Designing a nanobody against an ABM domain-containing protein

The target was an ABM domain-containing protein from Solirubrobacterales: MYAVVRSYSGQGASEVFDLIEQKAKDVESLLSGVPGFVSYTAVRRDDGGVTVTVCKDKAGTDESTRRAAEFVKENASAPGNPPAITEGDAVVQFSS

The starting nanobody, numbered sequentially along its chain, was: DVQLVESGGGLVQAGGSLRVSCAASGRTDSIIFTGWFRQAPGKEREFVAAILVEYGITYYADSVKGRFTISRDSAKNTVYLQMNSLKPEDTAVYYCAAMARSPLGGGNAYTSKWYWGQGTQVTVSS

Structure prediction before any mutation:
Amino acid sequence: MYAVVRSYSGQGASEVFDLIEQKAKDVESLLSGVPGFVSYTAVRRDDGGVTVTVCKDKAGTDESTRRAAEFVKENASAPGNPPAITEGDAVVQFSS
Amino acid sequence: DVQLVESGGGLVQAGGSLRVSCAASGRTDSIIFTGWFRQAPGKEREFVAAILVEYGITYYADSVKGRFTISRDSAKNTVYLQMNSLKPEDTAVYYCAAMARSPLGGGNAYTSKWYWGQGTQVTVSS
């Protein structure tokens, strides 16, 4: 499995997380449709936050980055900084 | 590992247009986003525009939306910022920026790192 961490900070980051919370069902539909989608978590901070997406492979997480960028472009009133990217093999993953 | 060279800055009258360019070299295959930031005298550097390279998705600061257009020539590894309807408040040093993957050591792990050009001056006179 492969994971991508998208970190949003600075200009526009707070609005990104406002949108994720307000449109959570749309975000779920958007990302669960990615081939090989496994999981998504959005962690909010005071000024922005972090999202973690896990897919079966890198092609899936790359597609999730594209869909996330399009979601922000289509919904944000004032688009801001692009996210910082950290990615790699998901060497341990489990949930209850 | 990524070098960025800006060109095309200059002096222009309010209401005018200017196009700045940025040529990338080095690890250009690792670039995720490329774009522009600017810094006016006495102010902090602020985001202007960016492209998600693989998919062509564009981002704009609210202050430039509708007036500036970012584009990229993938064959030349060059990003352009077309600046129209320029205002005196657009006066700044414009920095080309690229976010590129950087290895985190072994395996398939990567993080992103911003690389910066030296900047090109844009001056809009009233």

All structures and binding outcomes described here were computed rather than measured.

In the first trial, L52Y reduced predicted affinity relative to the starting design, which served as the reference. The binder's Leu52, in CDR2, had only grazed the target's helical residues Thr65, Arg66 and Ala69. With tyrosine there was no reliable pose, so the contacts could not explain the loss.

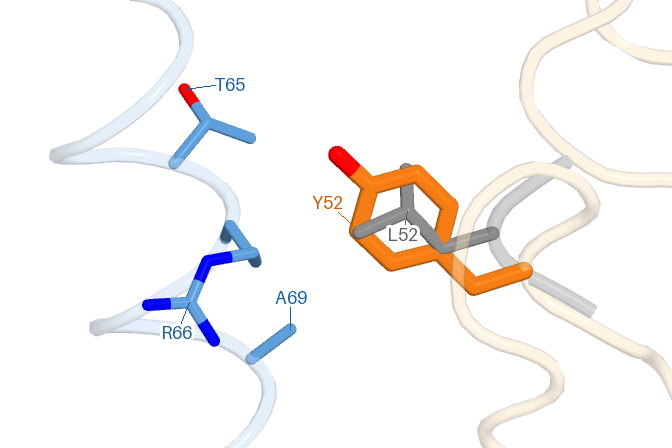
L52Y near target Thr65, Arg66 and Ala69, with the old side chain gray, the new one orange and target residues blue. Dashes in these pictures mark polar contacts in a single prediction; a bond that most other predictions lack is treated as absent in the text.

A109Y was predicted to leave binding about the same. In CDR3, Ala109 had lightly brushed target Glu87 and Gly88, whereas tyrosine packed against Thr86. The binder's Asn108 also traded a backbone hydrogen bond to target Tyr2 for one with Asp89. The rearrangement brought no clear gain and was not kept.

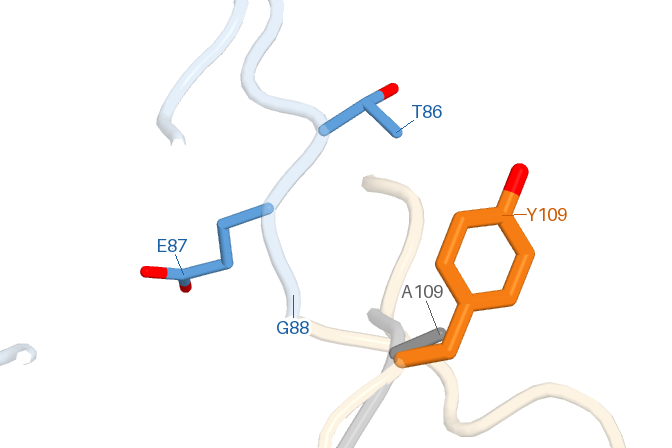
A109Y with target Thr86, Glu87 and Gly88.

The F33D variant was modelled to bind more weakly than the reference. Phe33, in CDR1, had rested on the target's loop residues Pro82 and Pro83, and aspartate gave no dependable pose. Proline rings offer a carboxylate nothing to replace the water it sheds, which probably made this a poor site for charge.

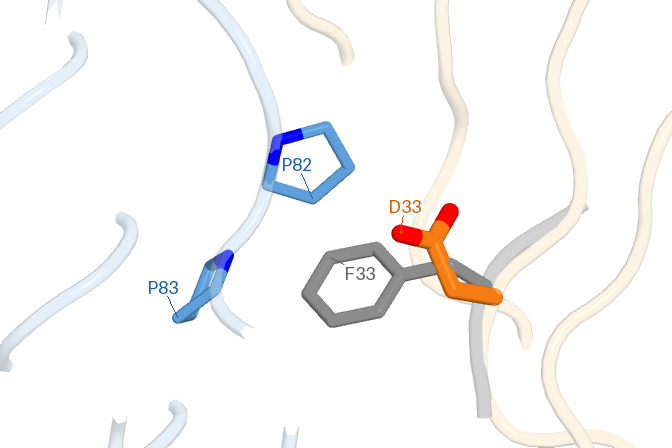
F33D, overlaid on the earlier design's pose, with target Pro82 and Pro83.

Combining L52Y with R101L gave more favorable computed binding, and this variant became the reference. In CDR3, Arg101 had formed a salt bridge with target Glu87 but lay near the like-charged Lys58; leucine instead packed on Ile85. Tyr52 now rested on target Ala69, the binder's Thr58 and Tyr59 engaged Lys73, and its Glu54 no longer sat close to the target's Asp62. Since L52Y alone had lost ground, R101L evidently made the difference in this pairing, perhaps by exchanging mixed electrostatics for a hydrophobic contact.

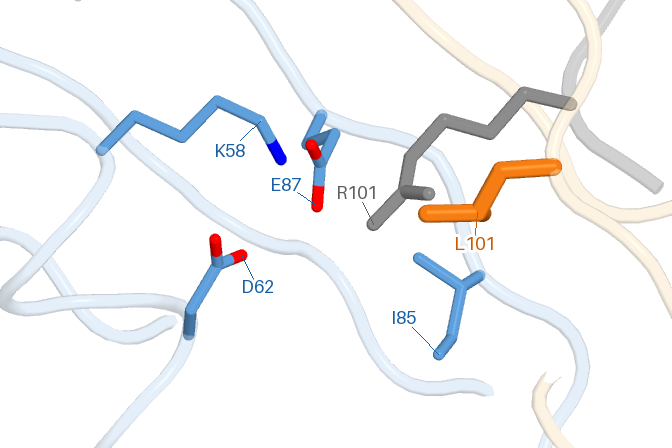
R101L with target Lys58, Asp62, Ile85 and Glu87.

Introducing Y110P sharply lowered predicted binding. Tyr110, in CDR3, had packed on Glu87 in a target strand and shared a backbone hydrogen bond with it. Proline lacks an amide hydrogen and restricts the backbone, so it probably disrupted this pairing, and no convincing pose remained.

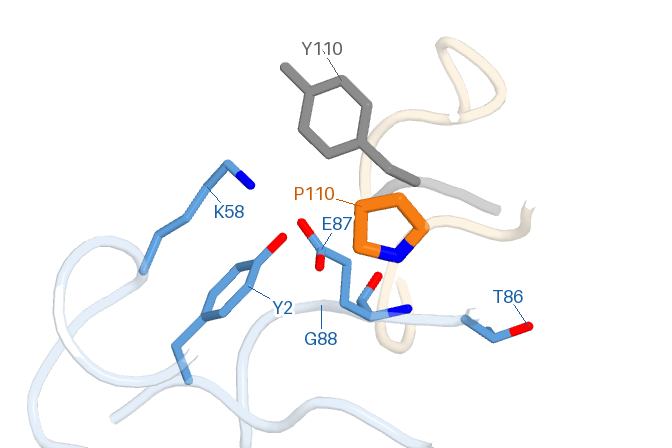
Y110P, overlaid on the earlier design's pose, with target Tyr2, Lys58, Thr86, Glu87 and Gly88.

The computed outcome for S112V was strongly negative. The binder's Ser112 had packed on target Ile85 and bonded to its backbone through both main chain and hydroxyl. Valine, which gave no reliable pose, has no hydroxyl, and its branched side chain may also have crowded the strand.

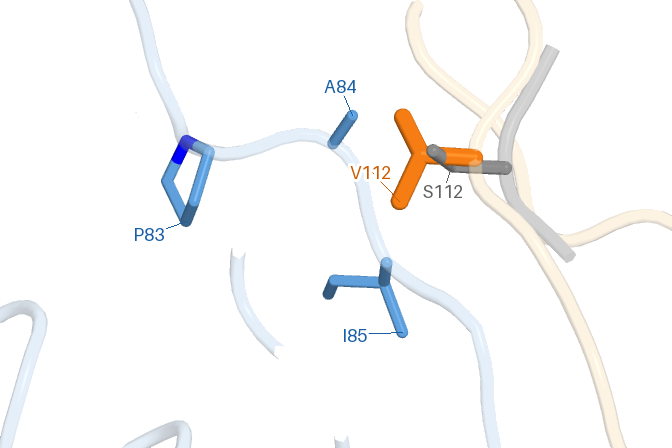
S112V, overlaid on the earlier design's pose, with target Pro83, Ala84 and Ile85.

With L101F and T111S together, predicted affinity fell steeply. The binder's Leu101 had packed on target Ile85, while Thr111 had hydrogen-bonded to Thr86 and the Ile85 backbone. The variant found no dependable pose. Phenylalanine may have been too bulky, or serine too flexible without threonine's methyl group, but the trial could not separate the two.

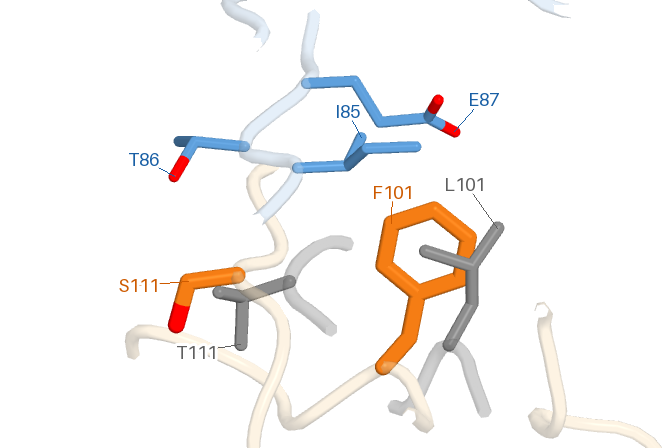
L101F and T111S with target Ile85, Thr86 and Glu87.

F33L was expected to improve binding greatly and was carried into the new reference. The binder's Phe33 and its leucine replacement both packed on target Pro82, so the contacts alone did not explain the gain. Considered alongside F33D, the result suggested that this site preferred a nonpolar side chain, with leucine perhaps fitting more easily than a rigid ring.

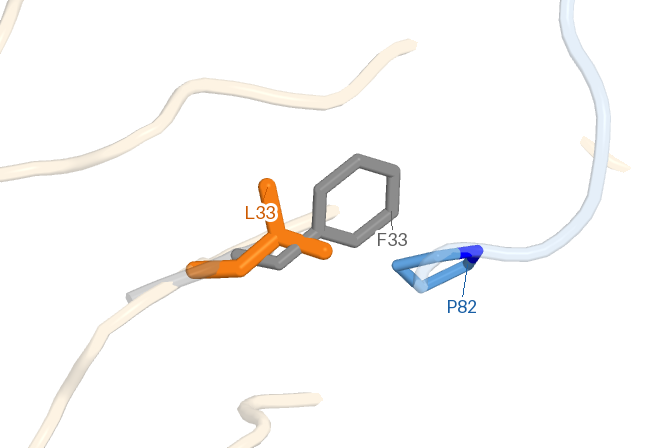
F33L with target Pro82.

The variant carrying Y52S and Y110W was modelled to bind far more weakly. The binder's Ser52 made no stable contact where tyrosine had rested on target Ala69, and Trp110 kept the backbone bond to Glu87 but lost the packing. The pose shifted, taking binder Ile57 off target Glu70 and Lys73. Either mutation could have been responsible.

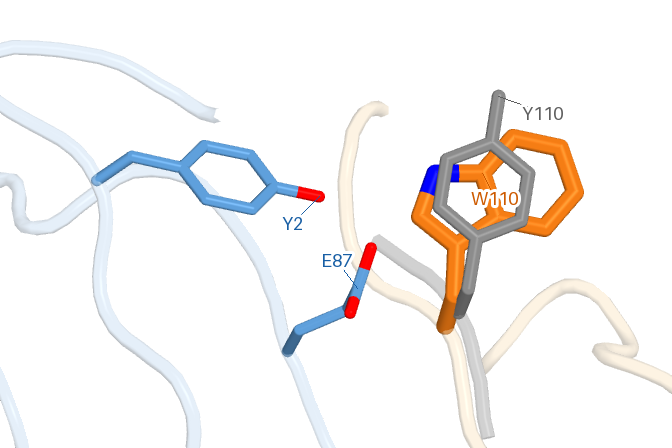
Y110W with target Tyr2 and Glu87.

In the modelled complex, the T111I variant bound less favorably than the reference. The binder's Thr111 had hydrogen-bonded to target Thr86 and the Ile85 backbone, whereas isoleucine merely skimmed both residues. Binder Asn108 also shifted its backbone bond from target Tyr2 to Asp89. Losing the hydroxyl was the likely cost, since a hydrocarbon side chain cannot replace its bonds.

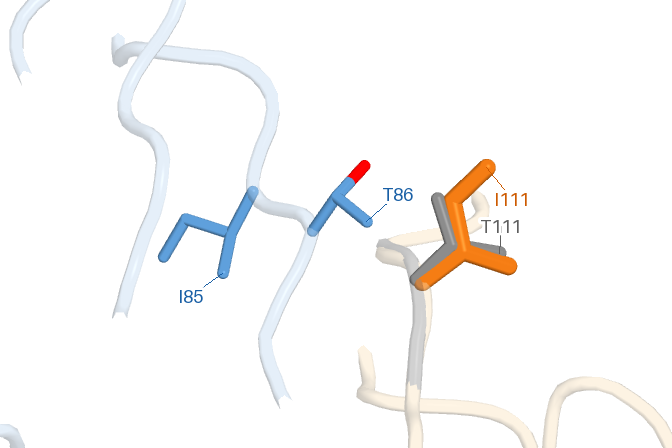
T111I with target Ile85 and Thr86.

Introducing Y52L with T58Q lowered predicted binding by a wide margin. In CDR2, Gln58 preserved threonine's backbone bond to target Lys73, but Leu52 only grazed Arg66 and Ala69, giving up tyrosine's packing on the latter. Binder Tyr55 and Tyr59 lost hydrogen bonds to the helix backbone, and Glu54 again approached the target's Asp62. This hinted that Tyr52 helped seat the loop, although T58Q could have contributed.

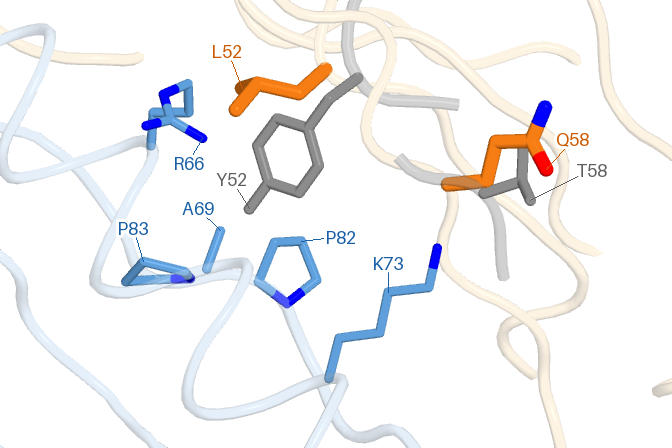
Y52L and T58Q with target Arg66, Ala69, Lys73, Pro82 and Pro83.

The computed result for Y52N with I57V was strongly unfavorable. The binder's Tyr52 had rested on target Ala69, and Ile57 on Ala69, Glu70 and Lys73. No credible pose emerged with the smaller residues. Reduced nonpolar coverage of the helix was a plausible cause, though neither mutation was tested alone.

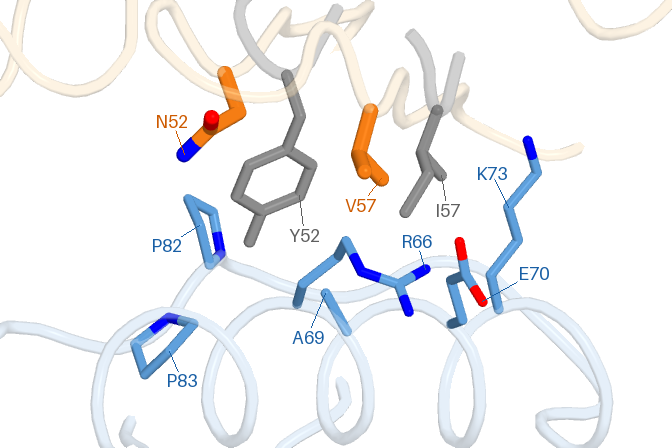
Y52N and I57V with target Arg66, Ala69, Glu70, Lys73, Pro82 and Pro83.

Predicted affinity after T58D and N108I was essentially unchanged. The binder's Asp58 formed a salt bridge with target Lys73 in place of threonine's backbone bond. Ile108 kept the backbone bond to target Tyr2 but packed on Asp89, where asparagine had made a hydrogen bond. Binder Phe47 gained contacts with target Gln11, Gly80 and Pro82, while Tyr55 lost its hydrogen bond. Gains and losses may have cancelled, and the reference stood.

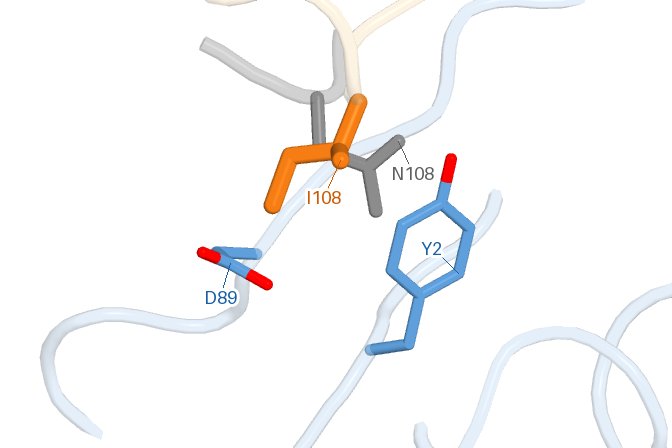
N108I with target Tyr2 and Asp89.

Y55Q was expected to compromise binding. Tyr55, in CDR2, had packed on target Arg66 and hydrogen-bonded to the backbone of the target's Asp62. Glutamine retained only the Arg66 contact, so the loss could have reflected either the missing bond or the missing ring.

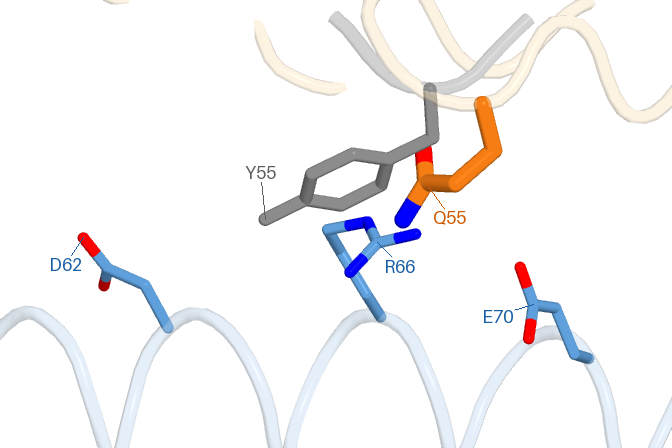
Y55Q with target Asp62, Arg66 and Glu70.

The Y55W variant was modelled to bind more strongly and became the reference. The binder's Trp55 also gave up tyrosine's bond to target Asp62, but it packed on Thr65 as well as Arg66. Because glutamine and tryptophan both lost that bond yet had opposite outcomes, broad aromatic contact with the helix appeared to matter more than the bond itself.

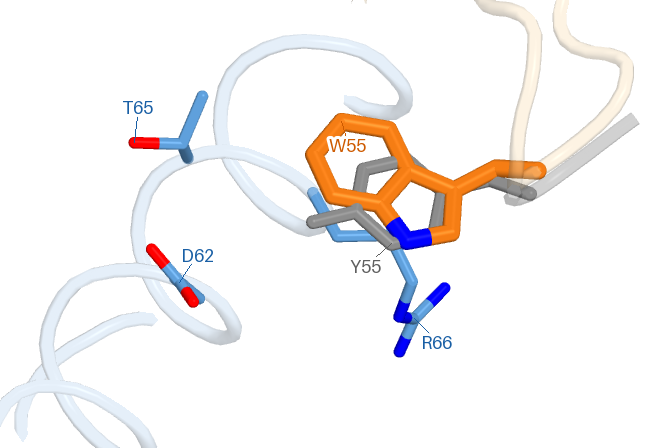
Y55W with target Asp62, Thr65 and Arg66.

With I32Y and W114F, computed binding was far less favorable than the reference. In CDR1, Ile32 had only brushed target Ile85, whereas tyrosine packed on it and bonded to its backbone. In CDR3, however, Phe114 lost the contact tryptophan had made with target Pro82, and Ser112 stopped packing on Ile85. The smaller ring may have left Pro82 poorly covered, or Tyr32 may have crowded CDR3.

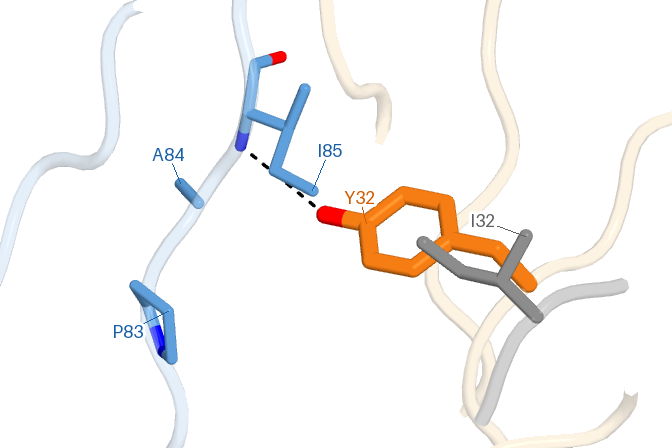
I32Y with target Pro83, Ala84 and Ile85.

The best design overall carried F33L, L52Y, Y55W and R101L. It had a confidently modelled interface and was predicted to bind far better than the starting nanobody.

Its sequence was: DVQLVESGGGLVQAGGSLRVSCAASGRTDSIILTGWFRQAPGKEREFVAAIYVEWGITYYADSVKGRFTISRDSAKNTVYLQMNSLKPEDTAVYYCAAMALSPLGGGNAYTSKWYWGQGTQVTVSS

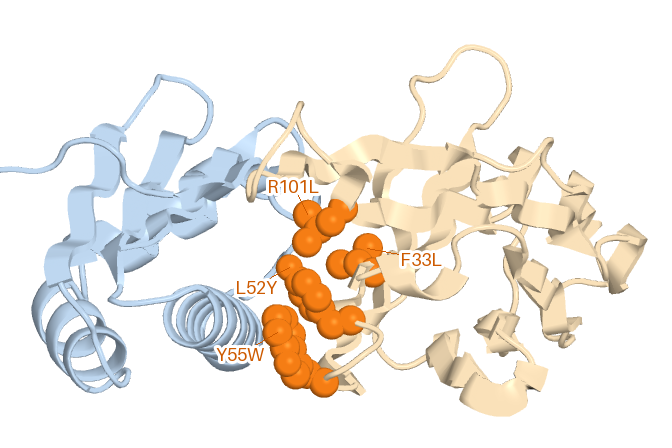
The final complex, with the target pale blue, the binder pale orange and side chains that differ from the start as orange spheres.

The predictions favored a binder that engaged a strand, a loop and a helix of this target. Along the strand from Ile85 to Glu87, they favored backbone pairing through the binder's Tyr110 and Ser112, hydroxyl-bearing side chains in Thr111 and Ser112, and a nonpolar leucine at 101 against Ile85. The target's loop around Pro82 suited hydrophobic partners, supplied by binder Leu33, Phe47 and Trp114. On the helix from Thr65 to Lys73, they favored a large aromatic residue at binder position 55, with Ile57 and Tyr59 packing alongside and Tyr52 on Ala69, although Tyr52 was favored only in designs that also had Leu101.

The predictions disfavored a negative charge against the target's prolines, a proline in the paired stretch of CDR3, and hydrocarbon replacements for the hydroxyls at binder positions 111 and 112. Variants that shrank the CDR2 side chains facing the helix also fared poorly, though most carried a second mutation. Binder positions 58, 108 and 109 tolerated some substitutions without a predicted gain.